# Mutating a minibinder against 7,8-dihydroneopterin aldolase

The starting design was a 64-residue minibinder with three helices, all resting against 7,8-dihydroneopterin aldolase from an unclassified Synechococcus. Nothing was measured experimentally; all structures and binding effects are computational predictions.

Target sequence: MSQTRLVLRGLSFHAHHGYRPEEALLGARFVVDVELQLALVPQEDDLAHTVDYAQVYEAVREEVTQQRYRLIETLADRIAERLWQSYPQVEALTVRVHKPQAPLPGLFDDVYVEIVRHRSSNS

Starting binder sequence: QNLSKKEIEEEVKEIMKKEGISAKELYDLVITYVKLNKKYGGFPPSVKKKIKDVIKFLKEEISQ

The binder's helices gathered around a helical stretch of the target, P21 to L26. The end of binder helix 2 and the following loop reached a target loop running from P100 to F108, while binder P44 and V47 lay against target H14. Each variant was compared with the current lead, initially the starting design, and a mutation was carried forward only if it ranked higher.

## V to R at position 30

Binder V30, in helix 2, only grazed target E22, L25 and L26. With arginine there, the variant ranked far lower. It could not be placed reliably on the target, so its contacts are unknown. A long, charged side chain may have been hard to fit beside the target's leucines.

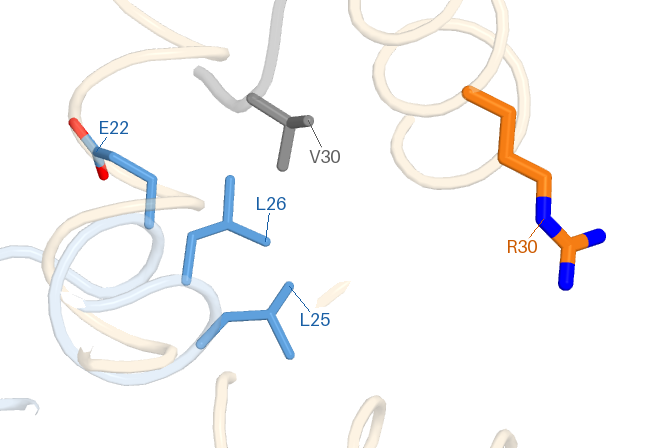
V to R at position 30, overlaid on the earlier design's pose, with the old side chain gray, the new one orange, and target E22, L25 and L26 blue. Throughout, dashed lines are the polar contacts of just the one model drawn; the text counts only contacts that most of the models share.

## K to T at position 39

Threonine replaced a helix 2 lysine that hydrogen-bonded to the backbone of target L104 and G106. The ranking hardly moved. T39 made no lasting contact with the target, which suggests that the lysine's bonds had contributed little.

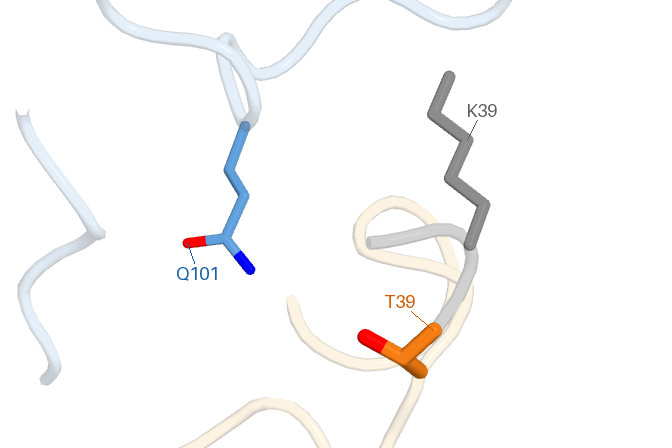
K to T at position 39 near target Q101, with the old binder overlaid on the new pose.

## L to P at position 36

Binder L36, in helix 2, leaned against target P103. The proline variant ranked about level with the current lead.

P36 had no persistent target contact. Binder N37 and Y40 let go of target Q101, and binder K39 lost its bond to target G106. In exchange, binder V30 met target L26, binder Y33 settled against target G27, and N37 bonded to the backbone of target P100. These shifts may have offset one another.

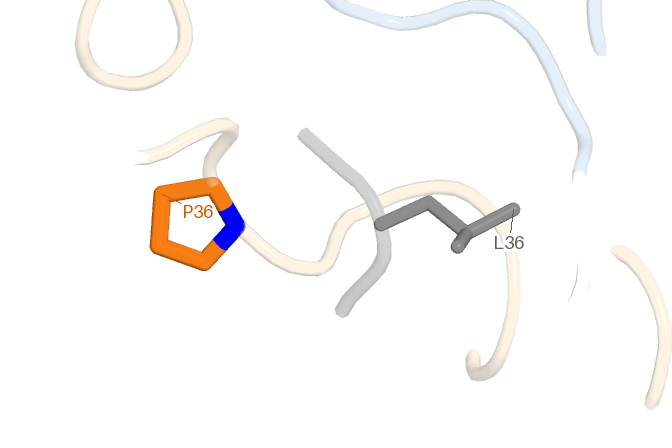
L to P at position 36, with the old binder overlaid on the new pose and no target residue close enough to draw.

## K to R at position 49

This mutation put arginine in place of a helix 3 lysine that had no stable contact with the target. The variant ranked about the same. R49 did not engage the target either, so keeping the positive charge probably left the interface undisturbed.

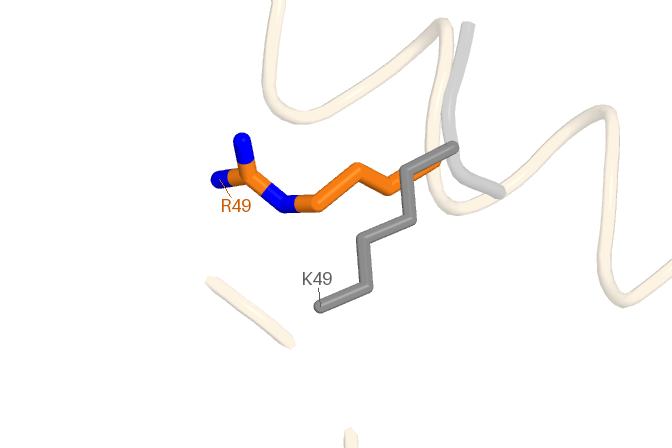
K to R at position 49, with no target residue near enough to show.

## V to H at position 47

Binder V47, in helix 3, sat against target H14. Histidine here ranked lower. H47 kept that contact and added a hydrogen bond to H14, but binder I51 lost touch with target L26. The larger, more polar ring may have disturbed hydrophobic packing worth more than the new bond.

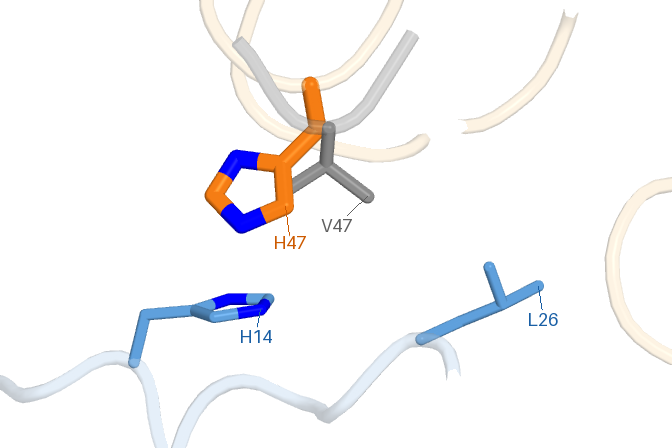
V to H at position 47, with target H14 and L26.

## Y to R at position 33

Binder Y33, in helix 2, nestled among target E22, E23, L26 and P103 and hydrogen-bonded to the backbone of target G27. The arginine variant ranked below the current lead.

R33 retained target E22 and L26 and bonded to the backbone of target Q101. The tyrosine's other contacts disappeared, and binder L36 came away from target P103. Despite the nearby glutamates, this site seemed to suit a hydrophobic side chain better than a charged one.

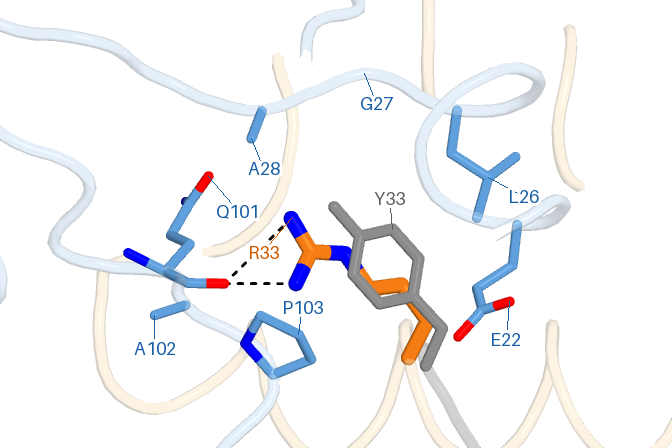
Y to R at position 33, with target E22, L26, G27, A28 and Q101 to P103.

## I to A at position 51

Alanine replaced a helix 3 isoleucine that touched target L26. There was little change in rank. A51 still reached that leucine, which also gained binder V47 and K50 as neighbours, while the binder's own L26 met target L25. The surrounding residues apparently made up for the smaller side chain.

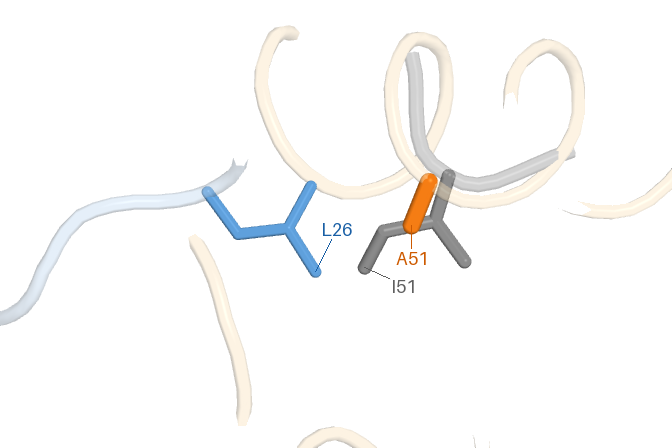
I to A at position 51, beside target L26.

## E to I at position 11

In helix 1, binder E11 lay along target L25. Substituting isoleucine lowered the ranking. I11 only brushed that leucine, perhaps because a side chain branched near the backbone lacked glutamate's reach. Extra hydrophobicity does not guarantee closer packing.

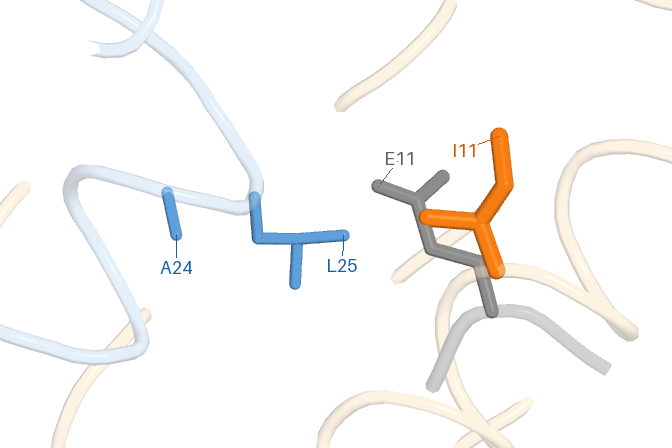
E to I at position 11, with target A24 and L25.

## Y to K at position 40

Binder Y40, in the loop after helix 2, rested on target Q101 and F108. The lysine variant ranked higher and became the current lead.

K40 preserved those contacts and hydrogen-bonded to the backbone of target A102 and L104, while its own backbone bonded to target Q101. Binder K39 lost its bond to target G106. Lysine probably suited this loop because its hydrocarbon stem could pack while its amino group reached backbone carbonyls. All later variants carried K40.

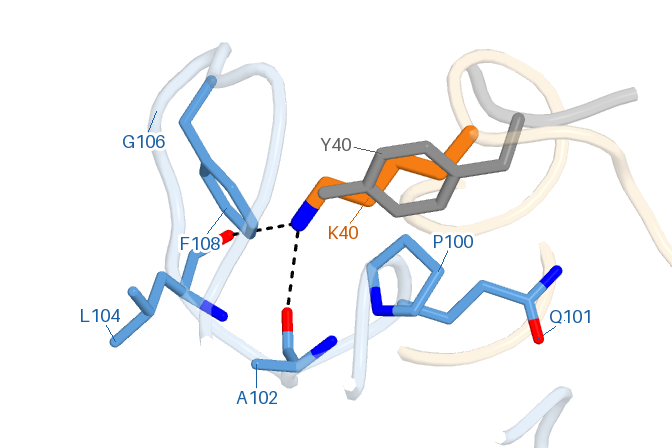
Y to K at position 40, with target P100, Q101, A102, L104, G106 and F108.

## Y to L at position 33

Leucine replaced the tyrosine that touched target E22, E23, L26 and P103 and bonded to target G27. This variant ranked on a par with the current lead. L33 kept only target E22 and L26, and binder F43 also came against that leucine. The tyrosine's hydrogen bond seemed dispensable when the replacement was hydrophobic.

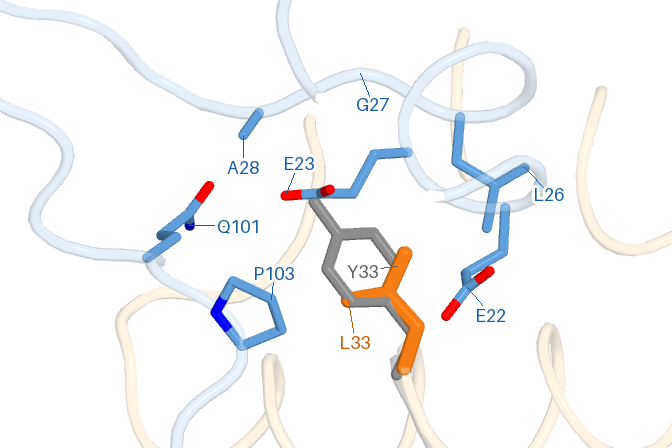
Y to L at position 33, among target residues including E22, E23, L26, G27 and P103.

## Y to I at position 33

The same tyrosine, bridging the target's helical stretch and P103, was changed to isoleucine. The ranking stayed roughly where it was. I33 touched only target E22, and binder N37 lost its bond to target Q101, but binder F43 again met target L26. That nonpolar contact may have helped compensate.

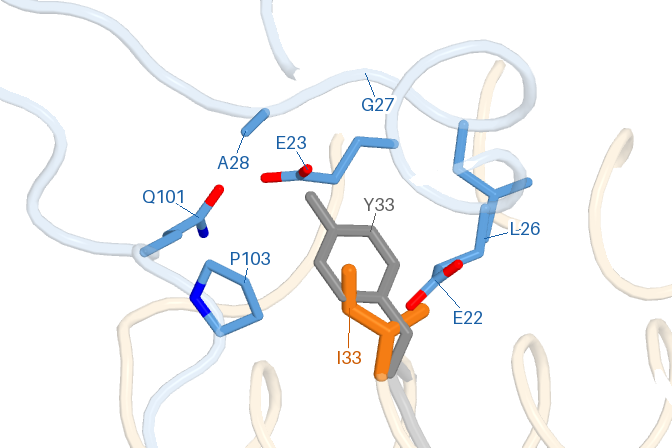
Y to I at position 33, among target residues including E22, L26, Q101 and P103.

## K to R at position 38

Binder K38, in helix 2, had no sustained contact with the target. Arginine made no real difference to the rank. It found no steady partner either, consistent with a conservative mutation outside the interface.

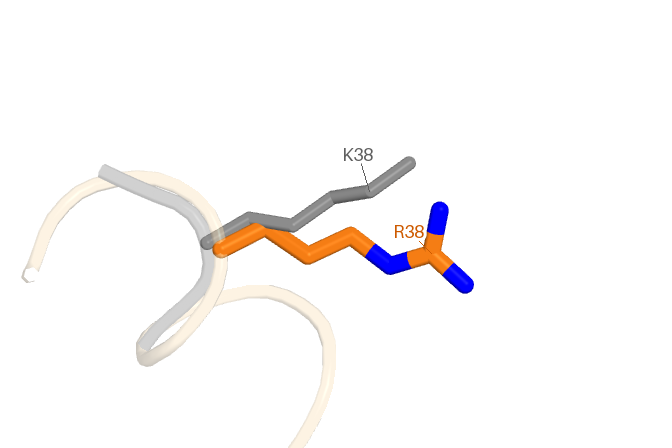
K to R at position 38, with no target residue within drawing range.

## Y to H at position 33

Histidine took the place of binder Y33, whose partners were target E22, E23, L26, G27 and P103. The variant ranked lower.

H33 kept all of these except P103, and the hydrogen bond to G27 survived. Binder K40, however, lost target F108 and its bonds to target A102 and L104, bonding to the backbone of target P100 instead. Binder V30 and F43 gained contacts with target L26 and H14, respectively. The smaller, more polar ring may have unsettled the hold on the target loop.

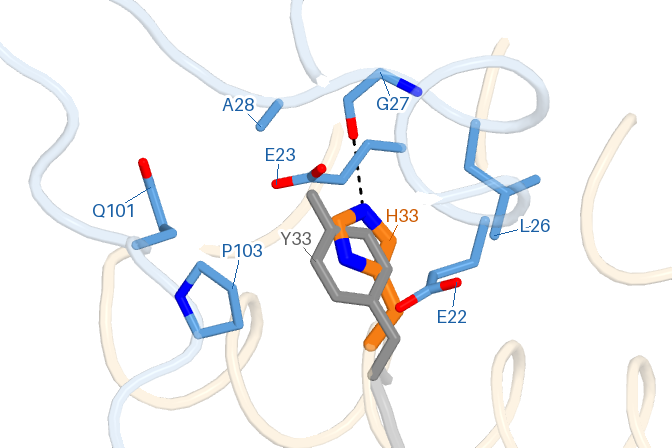
Y to H at position 33, among target residues including E22, E23, L26, G27 and P103.

## L to Y at position 36

In the current lead, binder L36 touched target P103 and P105. With tyrosine there, the design ranked much the same. Y36 also reached target L104, but the wider contact brought no clear predicted benefit.

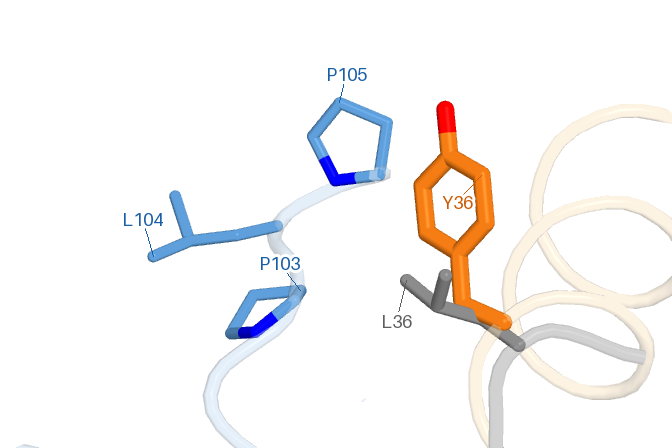
L to Y at position 36, with target P103, L104 and P105.

## L to W at position 36

Tryptophan replaced the same leucine, next to target P103 and P105. It ranked higher, and the design with W36 and K40 became the current lead.

W36 lay across target P103, L104 and P105. Tyrosine had reached the same residues, so the contacts alone do not explain the gain. Aromatic faces often stack well on prolines, and the larger indole may have covered this patch more fully.

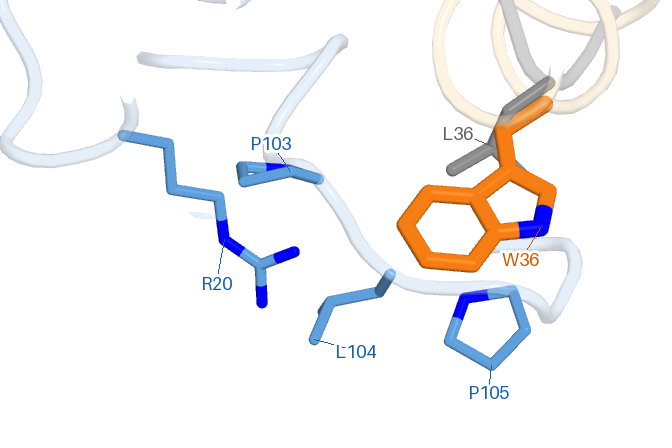
L to W at position 36, with target R20, P103, L104 and P105.

## N to D at position 37

Binder N37, in helix 2, touched and hydrogen-bonded to target Q101. The change to aspartate ranked lower. D37 kept these interactions, but the backbone of binder K40 lost its bond to Q101. Aspartate is charged and lacks asparagine's side-chain donor, so it may have shifted the bonding around the glutamine.

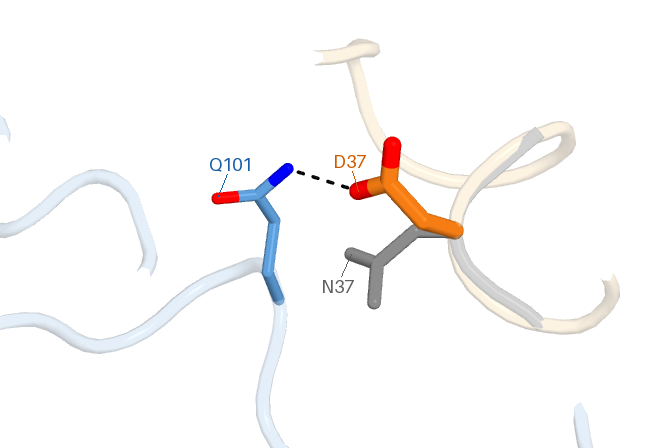
N to D at position 37, beside target Q101.

## L to F at position 26

The binder's L26, in helix 2, made only glancing contact with target P21. Phenylalanine left the ranking essentially unchanged. F26 pressed against target P21, E22 and L25, and the contacts do not show why that failed to help.

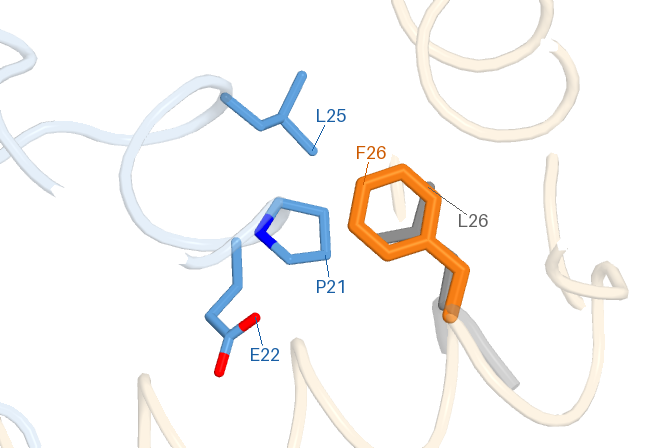
L to F at binder position 26, with target P21, E22 and L25.

## Y to L at position 33, alongside W36

With W36 present, leucine again replaced binder Y33, which still touched target E22, E23, L26 and P103 and bonded to target G27. The variant ranked about even with the current lead. This time L33 reached target P103 as well as E22 and L26, and binder F43 again met target L26. Hydrophobic packing appeared to be enough here too.

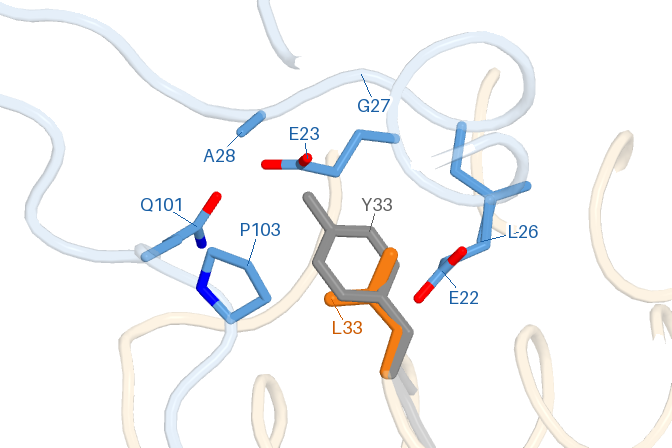
Y to L at position 33, with nearby target residues including E22, L26 and P103.

## The final design and what the target favors

The best design combined Y to K at position 40 with L to W at position 36. It ranked far higher than the starting design, and its interface was predicted with confidence.

Final binder sequence: QNLSKKEIEEEVKEIMKKEGISAKELYDLVITYVKWNKKKGGFPPSVKKKIKDVIKFLKEEISQ

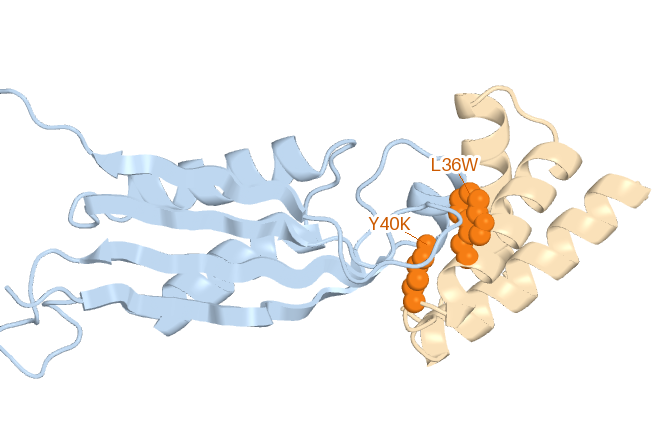
The whole final complex, with the target pale blue, the binder pale orange, and the mutated side chains W36 and K40 as orange spheres.

Along the target loop from Q101 to F108, the predictions favor tryptophan at binder position 36 to cover the prolines, lysine at 40 to combine packing with bonds to the target backbone, and asparagine over aspartate at 37. Binder position 33 appears to need a largely hydrophobic side chain, with tyrosine, leucine and isoleucine all ranking similarly.

Around target P21, L25 and L26, the modelled interface rests mostly on nonpolar binder residues such as V12, I15, I51 and V54, helped by E11 and K50. The predictions favor glutamate over isoleucine at 11, tolerate alanine at 51, and prefer valine to histidine at 47 against target H14.

They disfavor arginine or histidine at binder position 33 and, most strongly, arginine at 30. Added contacts or hydrogen bonds did not reliably improve predicted binding, so each is best judged together with what happens to its neighbours.